A binder at this site on the bacterial ribonuclease VapC faces a mixed chemical problem. The target's helices present nonpolar side chains that favor burial, while nearby aspartates, glutamates and arginines need water or polar partners.

Target sequence: MILIDSDVLLDVALRQEPFFRESATFLLEAERSPEPACIAWHSVSNVYYVARRRDPDADARGFILSLLEWAAISPTSTESVRYAASLPMDDFEDALQVAAAEACGARHIVTRNLRDYERSPIRAIGPQEALGEAH

Starting nanobody: QVQLQESGGGLVQAGGSLRLSCAASGFSFSLNVMGWYRQAPGKEREFVAAISRTGITKYADSVKGRFTISRDNAKNTVYLQMNSLKPEDTAVYYCAADFLLRRDNFLYWGQGTQVTVSS

Predicted structure:
Amino acid sequence: MILIDSDVLLDVALRQEPFFRESATFLLEAERSPEPACIAWHSVSNVYYVARRRDPDADARGFILSLLEWAAISPTSTESVRYAASLPMDDFEDALQVAAAEACGARHIVTRNLRDYERSPIRAIGPQEALGEAH
Amino acid sequence: QVQLQESGGGLVQAGGSLRLSCAASGFSFSLNVMGWYRQAPGKEREFVAAISRTGITKYADSVKGRFTISRDNAKNTVYLQMNSLKPEDTAVYYCAADFLLRRDNFLYWGQGTQVTVSS
Repeated sequence: MILIDSDVLLDVALRQEPFFRESATFLLEAERSPEPACIAWHSVSNVYYVARRRDPDADARGFILSLLEWAAISPTSTESVRYAASLPMDDFEDALQVAAAEACGARHIVTRNLRDYERSPIRAIGPQEALGEAH
Repeated sequence: QVQLQESGGGLVQAGGSLRLSCAASGFSFSLNVMGWYRQAPGKEREFVAAISRTGITKYADSVKGRFTISRDNAKNTVYLQMNSLKPEDTAVYYCAADFLLRRDNFLYWGQGTQVTVSS
């Protein structure tokens, strides 16, 4: 089980260079992988909002539905938020990602922003490192 | 890998109709948007039509009202019904796909199918 951070999803949705190719390659291979993937509930909101702001015709709902054909939403609860609030992390949104990773039993958080997770109890890896381990 | 295979091109008289098909294989995530571009000899490739997974459509002004795009999500297939064809519609038609509907060129392309409209 892996948790995919919002930044990796947004790299693809917004075609953000120079990260786009690496993040897109990772997501395409994750769909094929026998290892299950989860997305945090709040990442869905972030992806929708940001994609719609760039282009209202982008069909952000279709993008989200296509992700959900192979990835699941992490089963977070009230206890997940309490857990996130206890973490020694400066950014609470990132702490909520760690809590989502805990709720789905993820061994890794796949993120482009490894520094943000330095104090995370769950190991964060980049998309390129994740591709190497998926093989 | 996304693979796109066009079919249904050919020679047709002005005023006639053709239906193009594009069968896609690959990751469902990369096929959220499917569509068609075309390129006439000596011209730049231009957008024709696109349809998203949820059915949002866009058309170029030059084909609006004459062409209809549709898709079958279960088969990962997109169709272009081309009616009232004109000699100006003569081009190689490319199936295309992307993660999101956008105004710029799409990321994935088929090899193209020739449509020739005679006077």

All structures and outcomes here are computed rather than measured, so each verdict on binding is a prediction drawn from a modeled interface. Numbering runs sequentially along each chain, without an antibody scheme. Each step makes replacements in the parent sequence, the best binder so far.

## Step 1: V33A, S52T, L100M

Binder V33 has no steady contact, S52 hydrogen-bonds to target D59, and L100 in CDR3 rests against target A13, A58 and F63. Is weaker binding expected with V33A, S52T and L100M?

Result: Yes, much weaker binding is expected. The variant cannot be placed reliably, and no single replacement can be blamed.

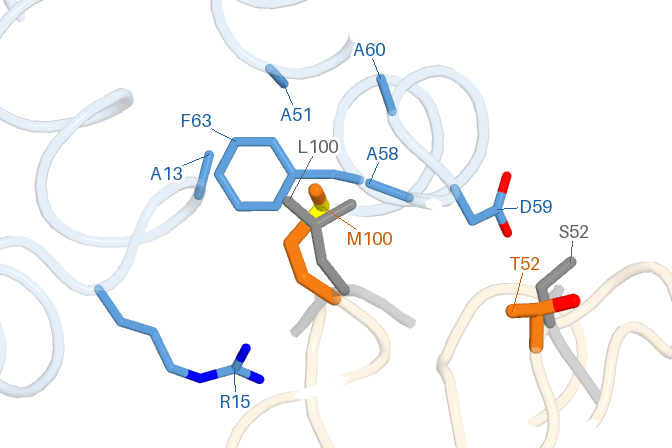
L100M and S52T near target A13, D59 and F63, with old side chains gray, new ones orange and target residues blue. Dashes in these pictures mark polar contacts in a single prediction; the description keeps to bonds found in a majority of the models.

## Step 2: F99I

In CDR3, F99 covers the nonpolar target residues V12, F20, A24, L28 and F63. True or false: F99I would boost predicted affinity?

Result: False; predicted affinity stays about level, and F99 remains. Isoleucine keeps V12, F20 and F63 but misses A24 and L28, while binder L100 loses F63. A smaller hydrophobic side chain apparently suffices here.

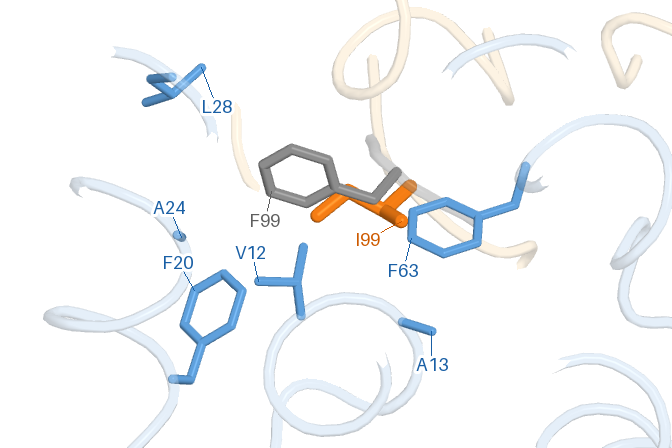
F99I among target V12, F20, A24, L28 and F63.

## Step 3: S28N, D98E, L100W

Binder S28 hydrogen-bonds to target E31 and E69, D98 forms a salt bridge with target R15, and L100 touches target A13, A58 and F63. Is binding lost with S28N, D98E and L100W?

Result: Yes, predicted binding declines sharply, and no dependable arrangement emerges. Tryptophan may crowd the leucine's space, though lengthening either polar side chain could also misalign its bonds.

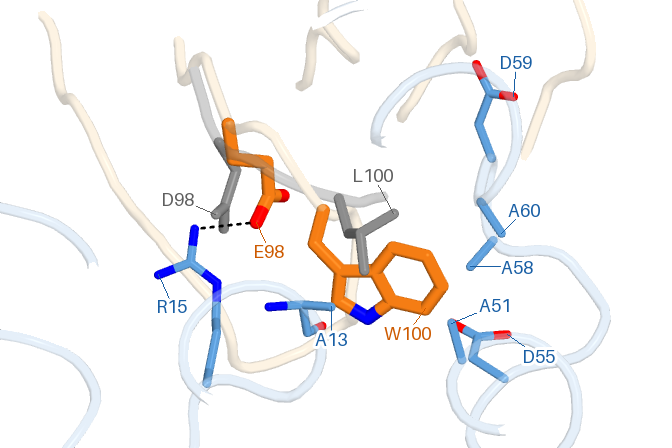
L100W and D98E near target A13, R15 and A58.

## Step 4: L107I

L107, late in CDR3, leans on target F20. Would one expect L107I to bind less well than the parent sequence?

Result: No, comparable binding is expected, and leucine stays. Isoleucine touches target F20 and R15, and binder R102 and R103 gain polar contacts with target A13 and D55. These additions bring no clear advantage.

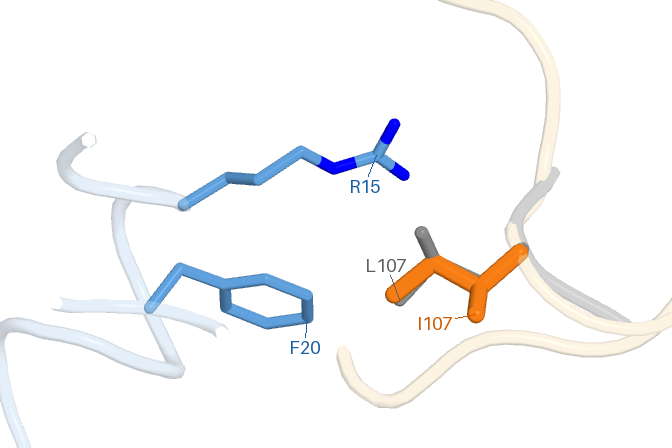
L107I beside target R15 and F20.

## Step 5: S30Y, T54Y, L107F

Binder S30 grazes target L28, T54 hydrogen-bonds to target D59, and L107 meets target F20. True or false: S30Y, T54Y and L107F would raise predicted affinity?

Result: False; predicted affinity goes down. The binder's placement becomes uncertain. The added rings may be difficult to fit, but their separate effects are unknown.

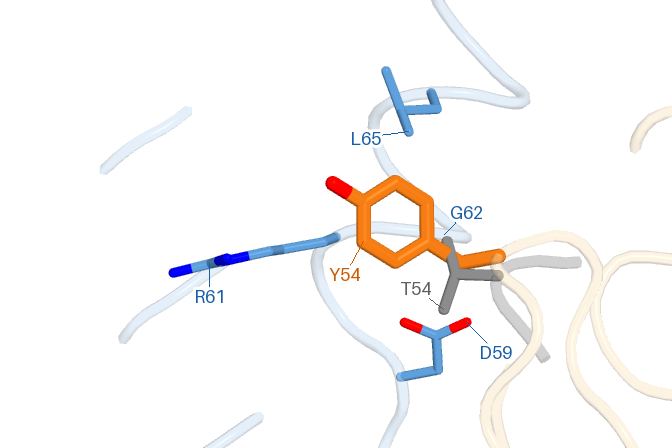
T54Y near target D59, R61, G62 and L65.

## Step 6: F27Y, T54L, R103L

Binder F27 lies against target L28, E31 and R32, T54 bonds to target D59, and R103 pairs with target D57. Is binding lost with F27Y, T54L and R103L?

Result: No, predicted binding is preserved, and the parent sequence stands. Y27 hydrogen-bonds to target E69, L54 lies along target R61, G62 and L65, and L103 has no steady partner. The new contacts may offset the lost ones.

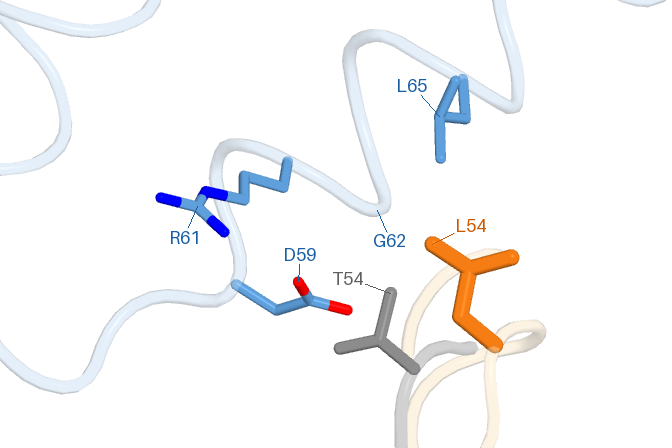
T54L beside target D59, R61, G62 and L65.

## Step 7: N32V

N32 in CDR1 sits against target G62. Is the N32V variant expected to bind less well than the parent sequence?

Result: Yes, it is predicted to bind less well, with no trustworthy placement. Glycine leaves the helix backbone exposed, which may suit a polar amide better than branched, nonpolar valine.

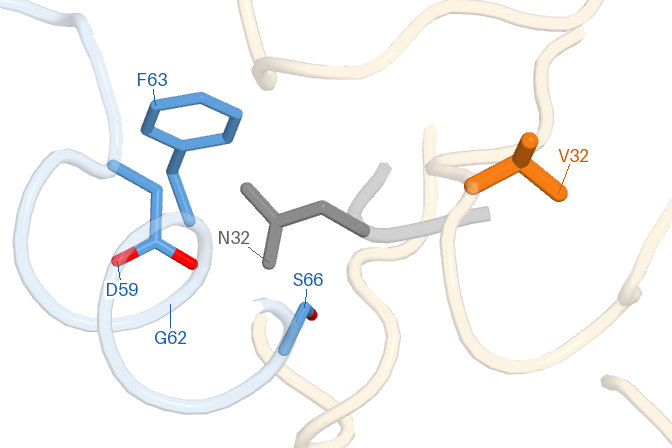
N32V near target D59, G62, F63 and S66.

## Step 8: F27L, F99D, R102T

Binder F27 touches target L28, E31 and R32, F99 covers the nonpolar patch, and R102 lies near the similarly charged target R15. True or false: F27L, F99D and R102T would boost predicted affinity?

Result: False; predicted affinity falls, and the geometry is unresolved. Burying aspartate among nonpolar residues is a plausible cost, although this step does not isolate it.

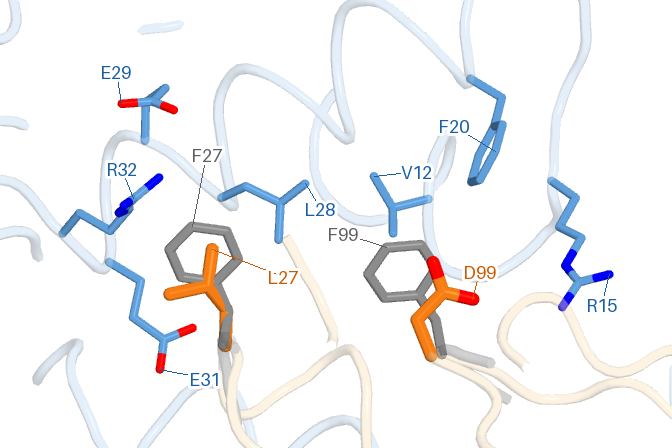
F99D and F27L near target V12, F20, L28 and E31.

## Step 9: F29W, S52Y, I56H

F29 in CDR1 nestles among target V12, L27, F63, S66 and L67, while S52 and I56 in CDR2 contact target D59. Is binding lost with F29W, S52Y and I56H?

Result: Yes, predicted binding declines. The model settles on no reliable fit, so crowding by the larger side chains is only a possibility.

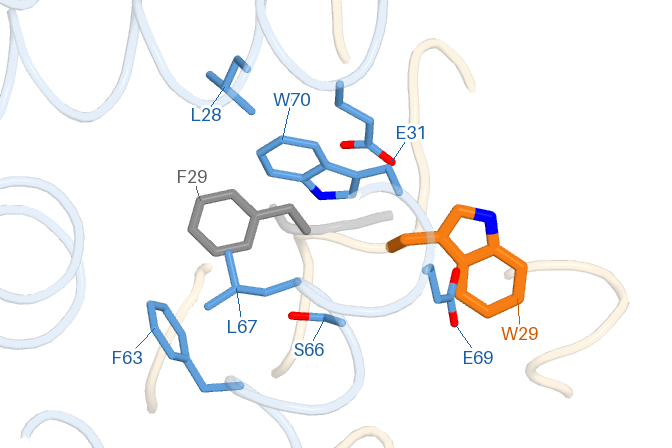
F29W, laid onto the parent's pose, near target F63, L67 and W70.

## Step 10: R53K

R53 in CDR2 forms a salt bridge with target E69. Would one expect R53K to bind less well than the parent sequence?

Result: No; one would expect better binding, and R53K is carried forward. Lysine keeps the bridge and adds a hydrogen bond to target S66. Its compact charged tip may fit between these partners more easily.

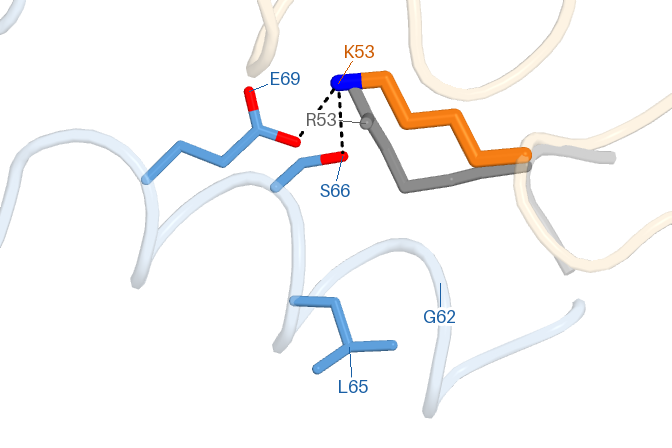
R53K beside target S66 and E69.

## Step 11: L107A

In the new parent sequence, L107 touches target R15 and F20. True or false: L107A would raise predicted affinity?

Result: False; predicted affinity holds about level, and the replacement is set aside. Alanine retains only F20, suggesting that leucine's extra bulk contributes little.

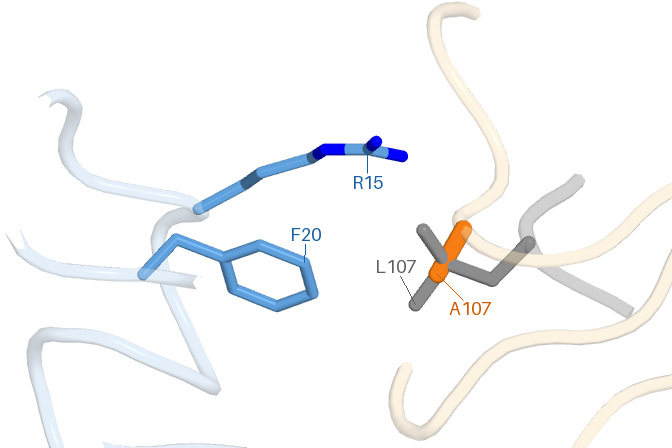
L107A beside target R15 and F20.

## Step 12: F29I, L100D

Binder F29 occupies a largely nonpolar cluster, now including target W70, and L100 meets target A13, A58 and F63. Is binding lost with F29I and L100D?

Result: Yes, predicted binding drops steeply, leaving no credible placement. Aspartate probably pays heavily to shed water at the leucine's site, though F29I may contribute.

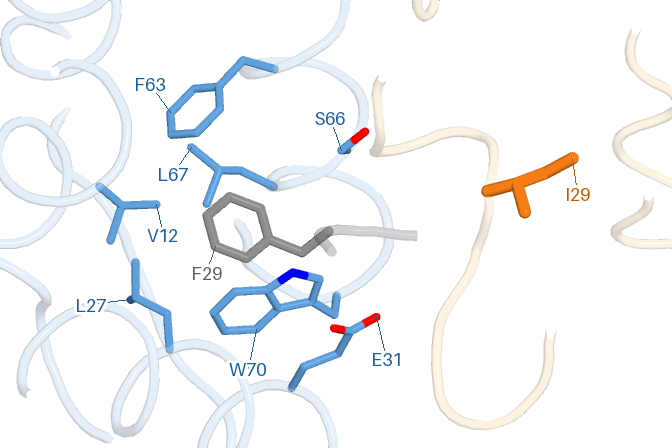
F29I, laid onto the parent's pose, among target V12, L27, F63, L67 and W70.

## Step 13: S52T, K53I, N105T

Binder S52 bonds to target D59, K53 to target S66 and E69, and the N105 backbone to target R15. Is the variant with S52T, K53I and N105T expected to bind less well than the parent sequence?

Result: Yes, it is predicted to bind far less well. T52 keeps its bond, but I53 merely touches target G62 and T105 only brushes R15. The binder shifts, and its F29 loses target L27, F63 and L67. Removing lysine's polar contacts is a plausible contributor.

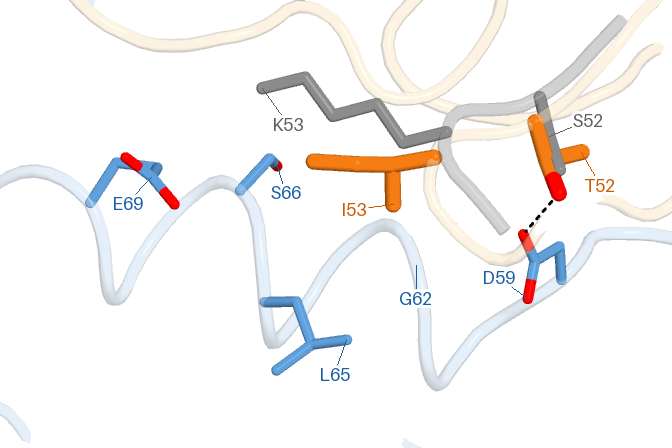
K53I and S52T near target D59, G62, S66 and E69.

## Step 14: R102I

R102 in CDR3 now only skims target V12 through R15. True or false: R102I would boost predicted affinity?

Result: False; predicted affinity is about unchanged, and arginine stays. Isoleucine grazes target D55 and D57. Neither side chain engages closely, which may explain the tolerance.

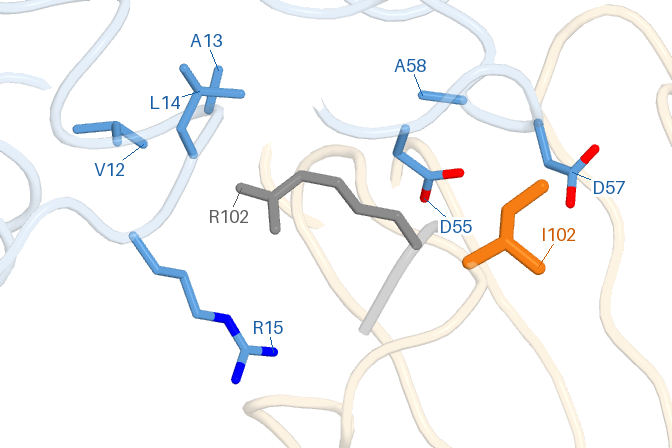
R102I near target R15, D55 and D57.

## Step 15: F99R, N105E

Binder F99 covers the patch around target F20 and F63, and the N105 backbone bonds to target R15. Is binding lost with F99R and N105E?

Result: Yes, predicted binding falls greatly, and the complex is poorly defined. As with F99D, charge in the nonpolar patch is suspect, but another replacement again clouds the attribution.

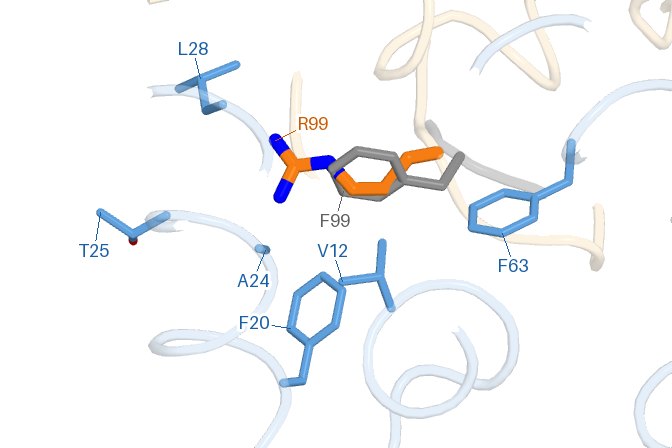
F99R among target V12, F20, L28 and F63.

## Step 16: F29S, T54R, L107A

Binder F29 sits in the cluster around target L67 and W70, T54 hydrogen-bonds to target D59, and L107 touches target R15 and F20. Is weaker binding expected with F29S, T54R and L107A?

Result: No; better binding is expected, and all three enter the parent sequence. S29 hydrogen-bonds to target E31 and, through its backbone, to target S66. R54 forms a salt bridge with D59 despite the nearby positive target R61, and A107 keeps F20.

Binder S30 and N32 gain hydrogen bonds to target W70 and D59, respectively, and binder Y108 reaches target L28, while K53 loses its S66 bond. Since L107A alone is neutral, the gain probably involves F29S, T54R or both, with new polar bonds compensating for the lost ring.

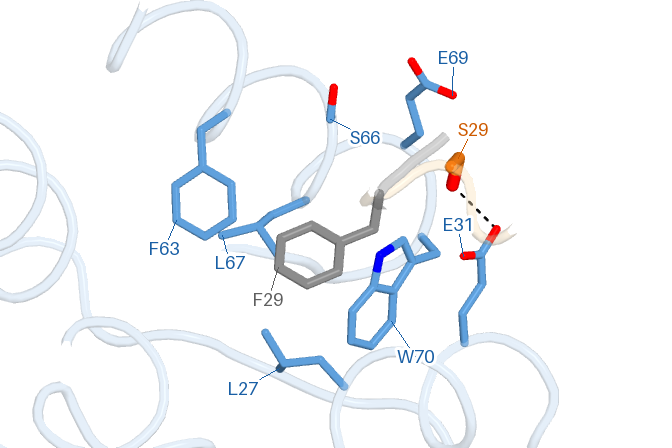
F29S near target E31, S66, E69 and W70.

## Step 17: V33A, S52T

Binder V33 has no steady partner, and S52 hydrogen-bonds to target D59. True or false: V33A and S52T would raise predicted affinity?

Result: True, predicted affinity goes up, and both are kept. Their contacts are unchanged and do not explain the gain. The contrast with step 1 casts suspicion on L100M, although the parent sequence also differs.

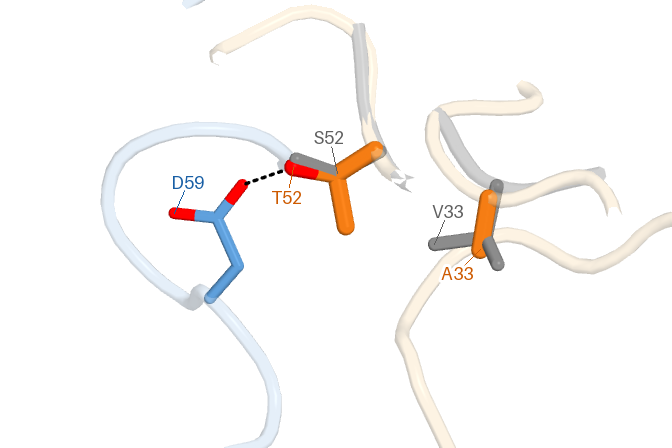
S52T and V33A shown with target D59.

## Step 18: L101K, F106D

In CDR3, L101 touches target A58 and shares a backbone hydrogen bond with it, while F106 grazes target R15. Is binding lost with L101K and F106D?

Result: Yes, predicted binding declines sharply, with no convincing placement. Exchanging two hydrophobic residues for charges may disturb the loop's shape or its packing.

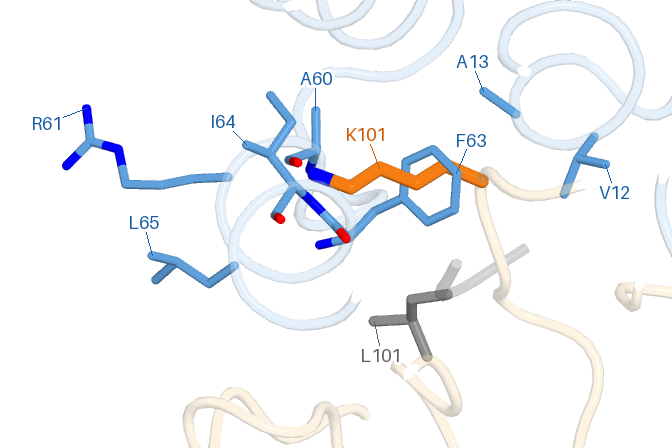
L101K, laid onto the parent's pose, near target A13, A60 and F63.

## What the predictions favor

The best design carries F29S, V33A, S52T, R53K, T54R and L107A. It is predicted to bind far better than the starting nanobody, with moderate confidence in its modeled interface.

Final sequence: QVQLQESGGGLVQAGGSLRLSCAASGFSSSLNAMGWYRQAPGKEREFVAAITKRGITKYADSVKGRFTISRDNAKNTVYLQMNSLKPEDTAVYYCAADFLLRRDNFAYWGQGTQVTVSS

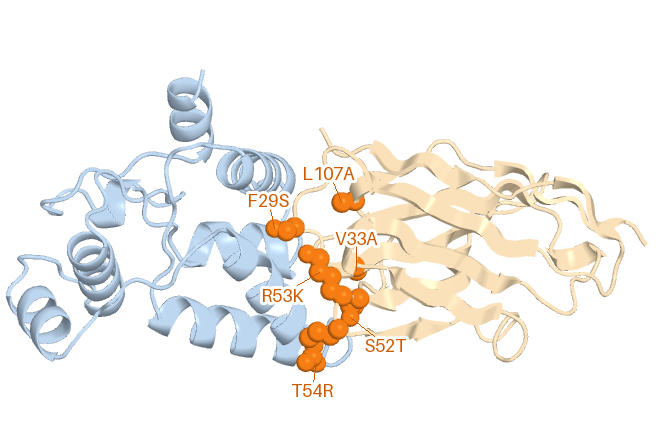
The final complex, with the target pale blue, the binder pale orange and side chains that differ from the start as orange spheres.

The predictions favor a hydrophobic CDR3 center. Binder position 99 takes phenylalanine or isoleucine against target V12, F20 and F63, while leucines 100 and 101 lie against target A58.

Around that center, they favor polar partners for the target's charges: serines at binder 28 and 29 for target E31, lysine at 53 for target E69, and binder N32, T52 and R54 around target D59. Binder D98 retains its salt bridge with target R15, while positions 102 and 107 tolerate some variation.

The predictions argue against valine at 32. Less certainly, because these replacements come in combinations, they also discourage charge at 99 through 101, replacing L100, aromatic bulk at 52 or 54, and removing the positive charge at 53.